Editing a minibinder against a phage tail protein

A tryptophan, flanked by a proline and a histidine, sits in a loop of our target, a phage tail protein from Aurantimonadaceae. The site around it also takes in a proline-rich loop near the N-terminus, an isoleucine with glutamates nearby, and strand residues that include valines and a tyrosine.

The target sequence, possibly a single domain of the protein: MSSFMIATFTPPDNPSPGTTETHEPKVIRADFGDGYTQAAPAGLNSDRAEIEATWEILTPPERDQLVAFFTERGGFAPFYYRFPWHAEARKWTVERWSETLVVGSYHRINATFRESFTLAV

The starting binder, a helical minibinder of 91 residues: SQRERLEAFVPEVQRLLVQFVALATQQDDRAFDIAEQILALHRAMGAPAFQRAGDKVERAIRERAPREELFELMKDVMNFSYSVQEALVNQ

Folding the sequences together gives this model.
Amino acid sequence: MSSFMIATFTPPDNPSPGTTETHEPKVIRADFGDGYTQAAPAGLNSDRAEIEATWEILTPPERDQLVAFFTERGGFAPFYYRFPWHAEARKWTVERWSETLVVGSYHRINATFRESFTLAV
Amino acid sequence: SQRERLEAFVPEVQRLLVQFVALATQQDDRAFDIAEQILALHRAMGAPAFQRAGDKVERAIRERAPREELFELMKDVMNFSYSVQEALVNQ
């Protein structure tokens, strides 16, 4: 039995409101000598969602939980998470994240989620 | 329109939240004024389910609650914001 189960992200709280979901479908374009241009999808899964998620008010334990998860995933390992406005969980990677020490012991974390279509290995 | 109200609601909540966190972190009492604006914005959406959460925030403002209490209450309000958005999308 394979042990390659895709992890589920269980954050201490949902991201703060104002999260932006962006789409940039990939296409192949060809120009012909008479000014004609044709475009087609670049391949399977050519539209990959990207979400900028922010947690504005994290206590140190909450911050540690998020950082530990993102670090363990390493930017390449996919995981499931259902954002509040989505009907069901989707598969994501987090390629980058940043942390700001606000003041005192509270933290702000911003993370970029990119939709993943790869199978976990 | 209801869609226009939703589209204005989300950016305004985010803007106020950023201001609230900055002021409350510094223990600046203007944070209570921002919390009042966040409360008013959510109550203007008219959802009866917000009443209990809103009453807690209102009491905390009136009593000048410590910033830690305000932070936890504000997290609850932010999760309610998602419930408002979900209800409007499903209409």

All structures and binding changes here were computed, and none was measured.

The binder met the target with helices 1 and 4. On helix 4, its Phe71 rested against the target's Ile57 and Tyr106, while its Tyr82 lay against Asn14, Pro15, Pro84 and that tryptophan, Trp85. Each candidate was compared with the parent sequence, meaning the best design up to that point.

1. With M78K, on helix 4, predicted binding was reduced. The binder's Met78 had packed against the target's Pro17, and with lysine there the complex could not be placed with confidence. A proline ring offers nonpolar surface and nothing to neutralize a charge, which probably suited methionine better.

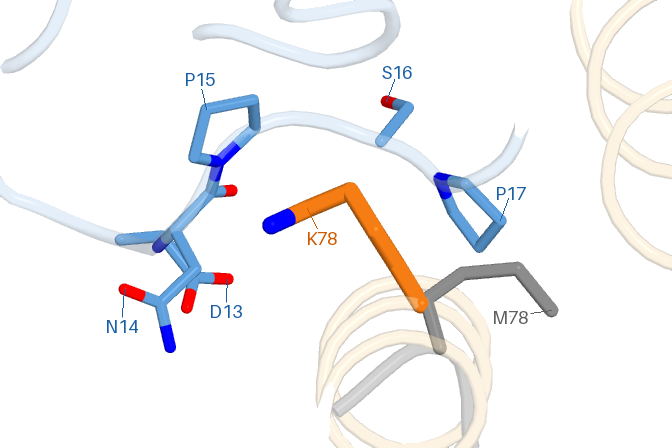
M78K laid onto the parent's pose near the target's Asp13 to Pro17, with the old side chain gray, the new one orange and target residues blue. Only one of the repeated predictions is pictured each time, with dashes for its possible hydrogen bonds; the text counts only contacts that most of the models share.

2. L17R, on helix 1, ranked worse. The binder's Leu17 had leaned on the target's Glu56, so an arginine might have been expected to find a salt bridge. Instead, no reliable pose emerged. A nearby opposite charge was apparently not enough to make up for losing a compact hydrophobic side chain.

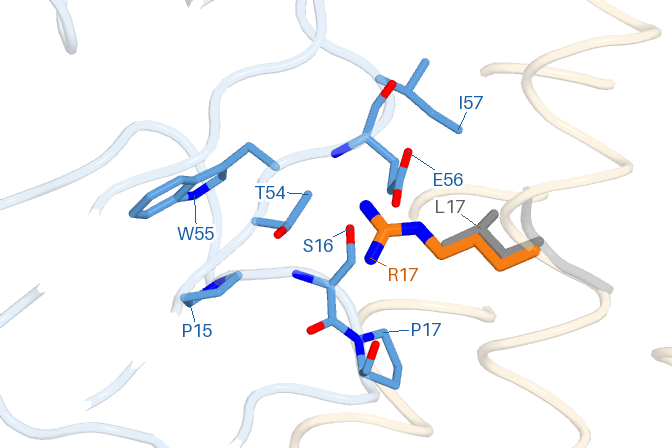
L17R laid onto the parent's pose, with the target's Pro15 to Pro17 and Thr54 to Ile57.

3. K75R, on helix 4, brought a large predicted gain. The binder's Lys75 had formed a salt bridge with the target's Glu62, packed on Ile57 and hydrogen-bonded to its backbone. Arginine kept the Glu62 bridge and added one to Asp13, though the Ile57 contacts were not seen in this structure. Its broad guanidinium group plausibly let it span acids from separate parts of the target chain. Elsewhere, the binder's Val89 reached the target's Ala87, and its Thr25 left Val102. The edit was carried forward.

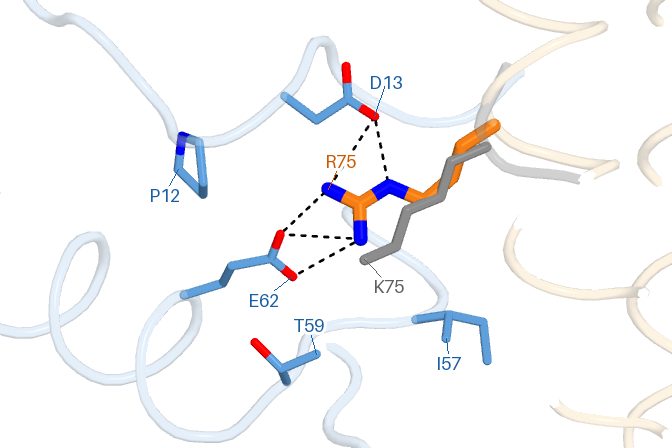
K75R with the target's Pro12, Asp13, Ile57, Thr59 and Glu62.

4. L6D, early in helix 1, was computed to be strongly unfavorable. Neither leucine nor aspartate made steady contact with the target, and the binder even picked up packing against Glu56 and Val103 elsewhere, so the contacts did not explain the loss. Aspartate favors helices less than leucine does and may have unsettled the binder's own fold.

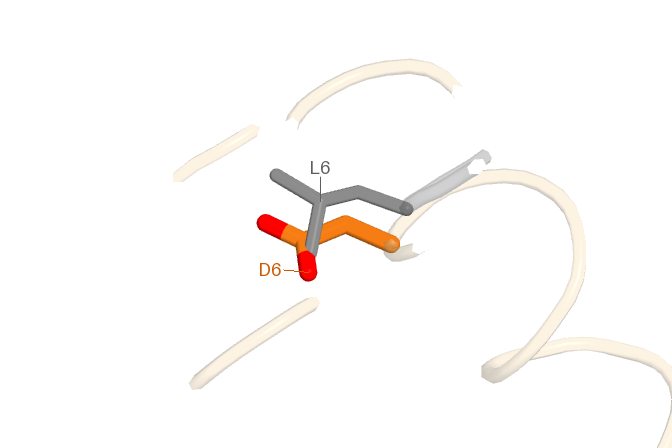
L6D, with no target residue close enough to be drawn.

5. Predicted affinity decreased sharply with L17M. In the current parent sequence, the binder's Leu17 packed against the target's Pro17, which methionine only grazed. Both side chains are hydrophobic, so the branched shape of leucine seems to have mattered as well.

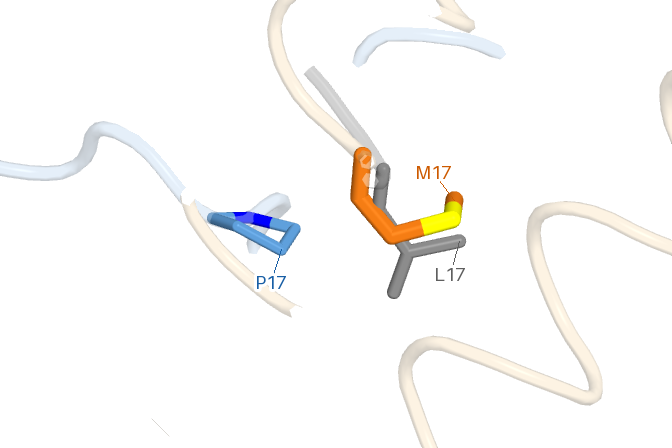
L17M beside the target's Pro17.

6. T25I, on helix 1, improved predicted binding. The binder's Thr25 had by now settled against the target's Val103, and isoleucine extended that contact to Val102 and Ile57. Trading a hydroxyl for more hydrocarbon, while keeping the beta branch, likely suited this aliphatic patch. The binder's Glu86 also came to rest on the target's Pro84. The parent sequence now carried K75R+T25I.

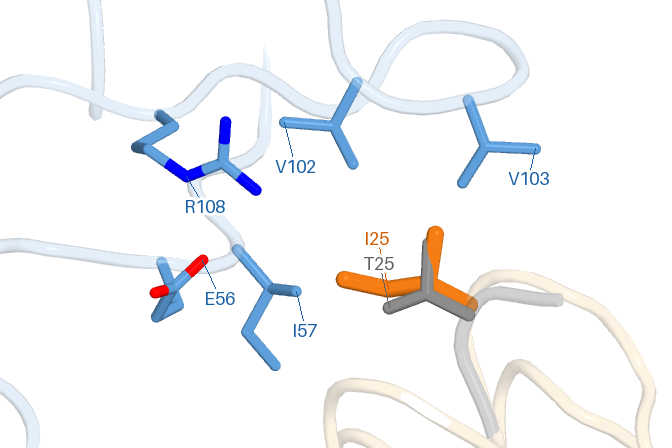
T25I with the target's Glu56, Ile57, Val102, Val103 and Arg108.

7. N79I, on helix 4, ranked far worse. The amide of the binder's Asn79 had hydrogen-bonded to the target's Asp13 and Asn14, and with isoleucine the pose became uncertain. A hydrocarbon side chain cannot make those bonds and presumably left the polar groups unsatisfied.

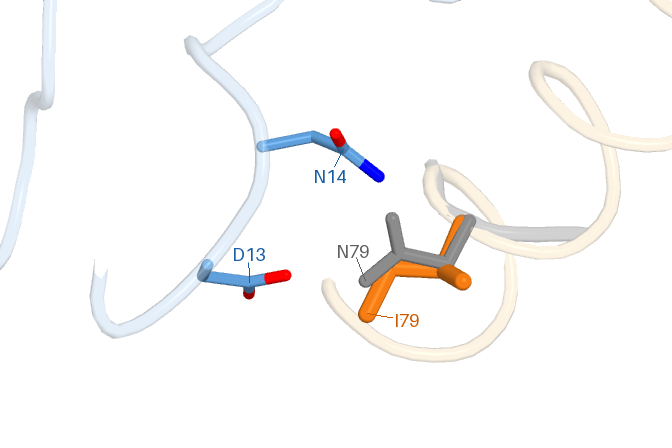
N79I laid onto the parent's pose, by the target's Asp13 and Asn14.

8. For R67M, on helix 4, the predicted loss was large. The binder's Arg67 had packed on the target's Val103, whereas methionine found no lasting contact. The wider interface shifted too: the binder's Leu17, Met78 and Glu86 lost packing, while its Val21, Gln27 and Tyr82 gained some. Arginine's reach may have helped hold the helices in position.

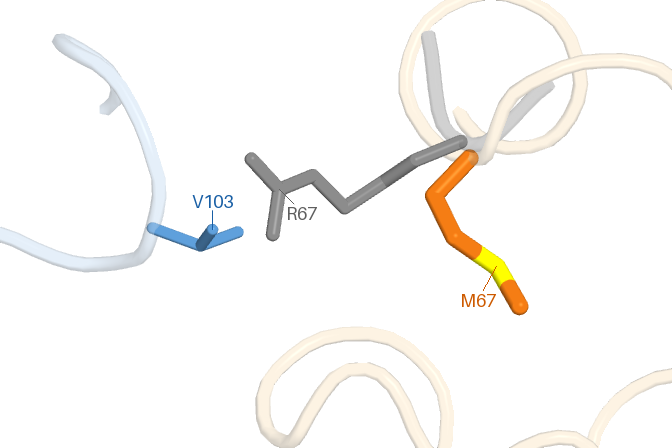
R67M beside the target's Val103.

9. R75W greatly reduced predicted binding. In this parent sequence, the binder's Arg75 bridged the target's Asp13 and Glu62 and also hydrogen-bonded to the Ile57 backbone. Tryptophan, bulky and neutral, gave no trustworthy pose. Taken with lysine and arginine, this suggested that the position needs a positive charge on a long, flexible side chain.

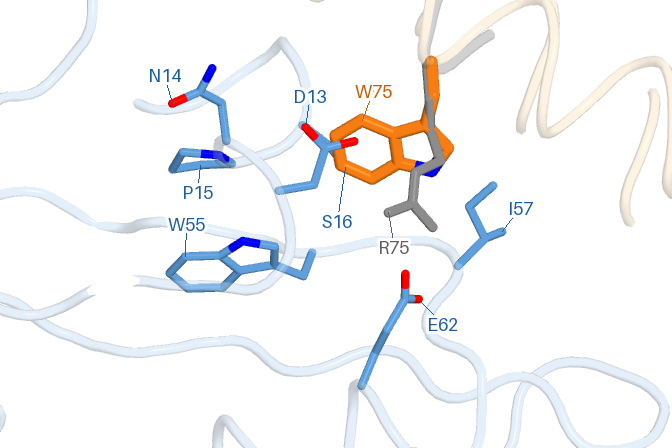
R75W laid onto the parent's pose, with the target's Asp13 to Ser16, Trp55, Ile57 and Glu62.

10. E86M, toward the end of helix 4, was computed to be highly unfavorable. The binder's Glu86 had paired with the target's Arg82 and packed on Pro84. Methionine lay against the target's Trp85 instead, while the binder's Gln85 and Val89 lost their hold on that ring, and Val89 also left Ala87. The salt bridge had probably kept this end of the helix in register.

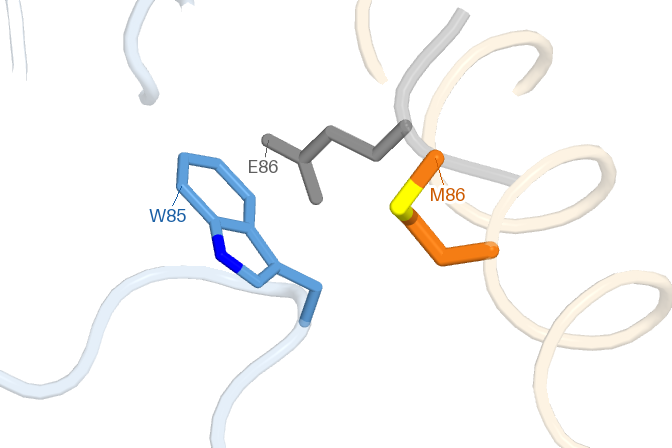
E86M by the target's Trp85, with the old binder laid onto the new pose.

11. Predicted affinity decreased with Q85W, also on helix 4. The binder's new tryptophan packed on the target's Trp85, as its glutamine had already done. Meanwhile the binder's Glu86 slipped off the target's Pro84, and its Val89 off the target's Trp85. The larger ring appears to have displaced its neighbors without winning a new partner.

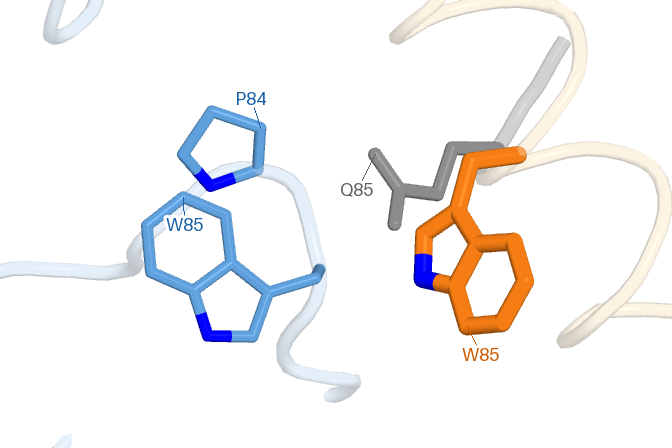
The binder's Q85W edit with the target's Pro84 and Trp85.

12. M74Y, on helix 4, ranked better. The binder's Met74 had made no consistent contact with the target, but tyrosine packed on the target's Ile57 and hydrogen-bonded to Ser16. A ring tipped with a hydroxyl seems well matched to a spot where nonpolar surface adjoins a polar loop residue. The parent sequence became K75R+T25I+M74Y.

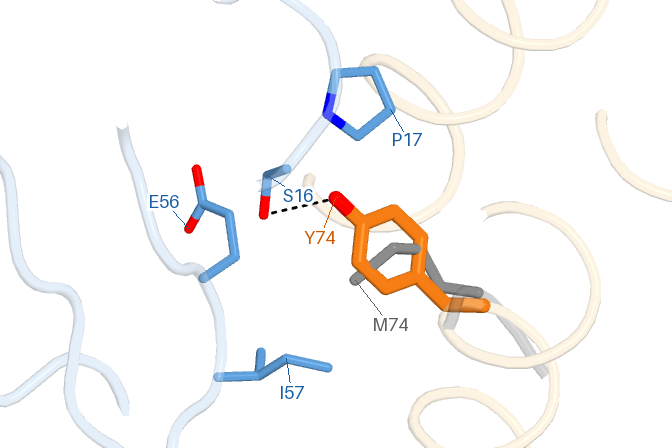
M74Y with the target's Ser16, Pro17, Glu56 and Ile57.

13. N90Q, near the binder's C-terminus, left predicted binding essentially unchanged. Asparagine had just brushed the target's Ala87, and the longer glutamine hydrogen-bonded to its backbone. At the rim of an interface, such a bond may be worth little more than the bonds to water it replaces. The edit was not kept.

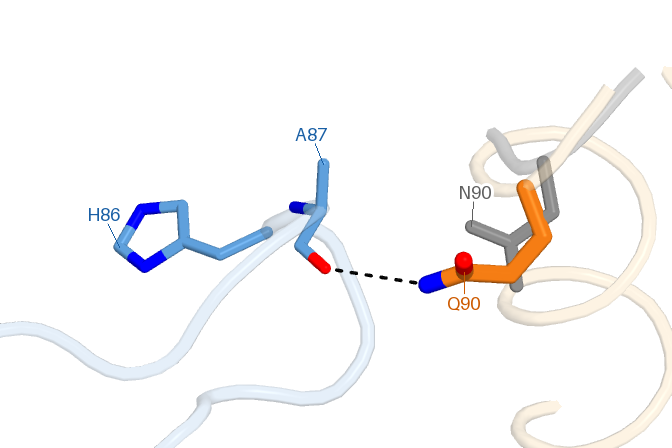
N90Q with the target's His86 and Ala87.

14. F50H, on helix 3, ranked about level with the parent sequence. Neither ring was in steady contact with the target, and the binder apparently tolerated a more polar aromatic here. Phenylalanine stayed.

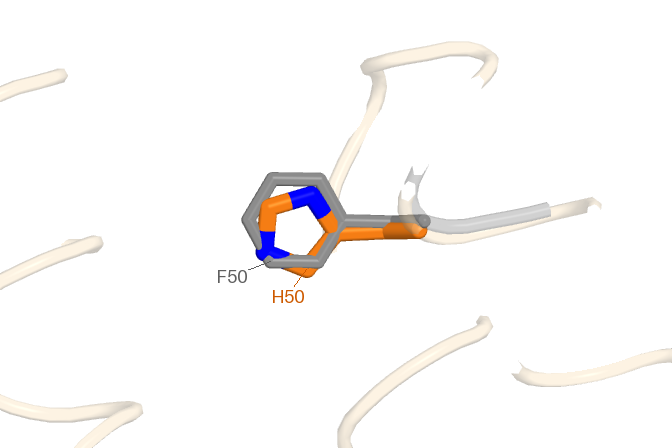
F50H, with no target residue near enough to appear.

15. L17F produced a predicted loss. Phenylalanine did not keep leucine's contact with the target's Pro17. The binder's Val21 and Tyr74 also came away from Ile57, and its Ile25 from Val103, although its Tyr82 gained a hydrogen bond to the Ser16 backbone. Since arginine, methionine and phenylalanine had all ranked below leucine, this position seemed to demand a particular size and shape.

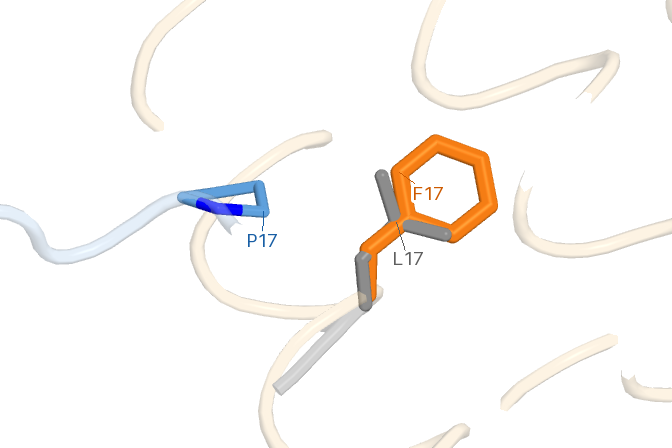
L17F beside the target's Pro17.

16. With N79H, predicted affinity held roughly steady. Histidine retained the hydrogen bond to the target's Asp13 and packed against it, but gave up the bond to Asn14, and the binder's Glu68 lost contact with Tyr106. Set beside the isoleucine result, this suggested that hydrogen bonding to Asp13 mattered more than having asparagine itself. The parent sequence kept Asn79.

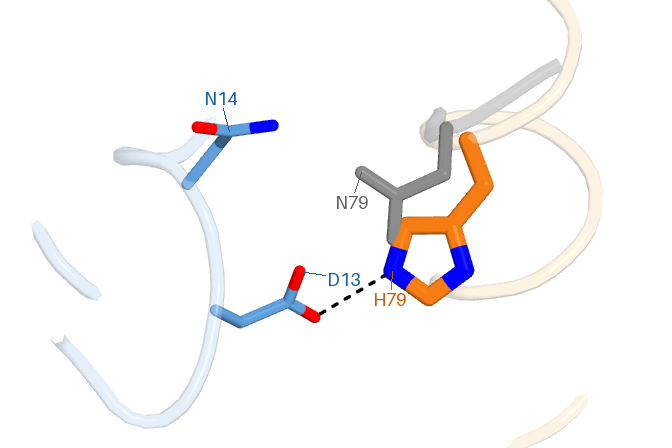
N79H with the target's Asp13 and Asn14.

17. A65S, in a binder loop, was computed to be about neutral. Neither residue engaged the target in any lasting way, and a small hydroxyl is usually easy to accommodate in a loop. The edit was not carried forward.

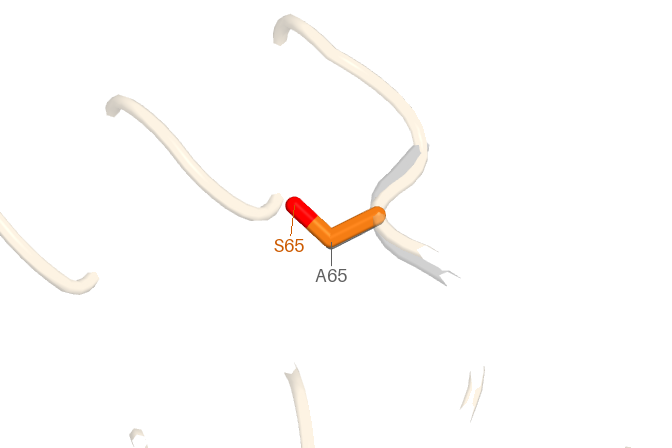
A65S, with no target residue within drawing range.

18. E68Q, on helix 4, made no clear difference to predicted binding. The binder's Glu68 had packed against the target's Tyr106, which glutamine touched only lightly. Neither the charge nor that contact appeared to contribute much, and the parent sequence stood.

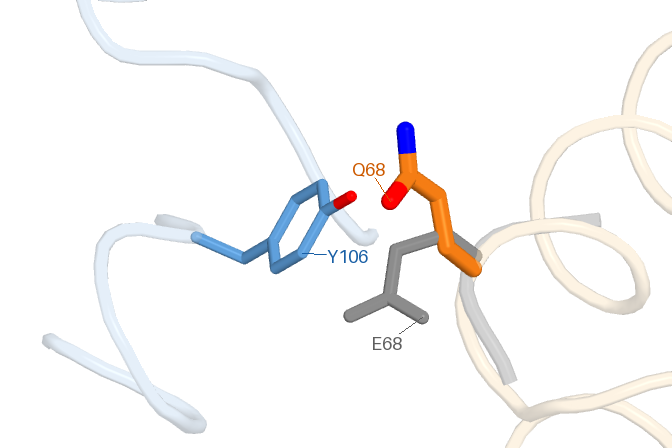
E68Q beside the target's Tyr106.

The best design overall was therefore candidate 12, carrying K75R+T25I+M74Y. It ranked far better than the starting binder, and its interface was predicted with confidence.

Its sequence: SQRERLEAFVPEVQRLLVQFVALAIQQDDRAFDIAEQILALHRAMGAPAFQRAGDKVERAIRERAPREELFELYRDVMNFSYSVQEALVNQ

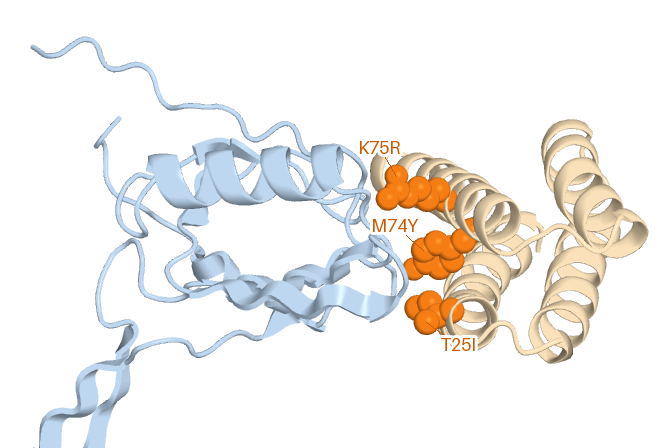
The whole final complex, with the target pale blue, the binder pale orange and the side chains that differ from the start shown as orange spheres.

So what did this target want? The predictions favored a binder with helix 4 doing the polar work: arginine at 75 to span the target's Asp13 and Glu62, a hydrogen-bonding side chain such as asparagine or histidine at 79 facing Asp13, and glutamate at 86 opposite the target's Arg82.

They also favored closely fitted packing. That meant leucine at binder position 17 and methionine at 78 against the target's Pro17, isoleucine at 25 against Ile57, Val102 and Val103, arginine at 67 against Val103, and tyrosine at 74 reaching both Ile57 and Ser16. The binder's Phe71 and Tyr82 remained in contact in the final design, but were never varied.

The predictions argued against positive charges at binder positions 17 and 78, hydrophobic replacements at 67, 75, 79 and 86, a bulky ring at 17 or 85, and aspartate in place of Leu6, even though that residue lay away from the target. The conservative edits at binder positions 50, 65, 68 and 90 were tolerated but brought no predicted gain.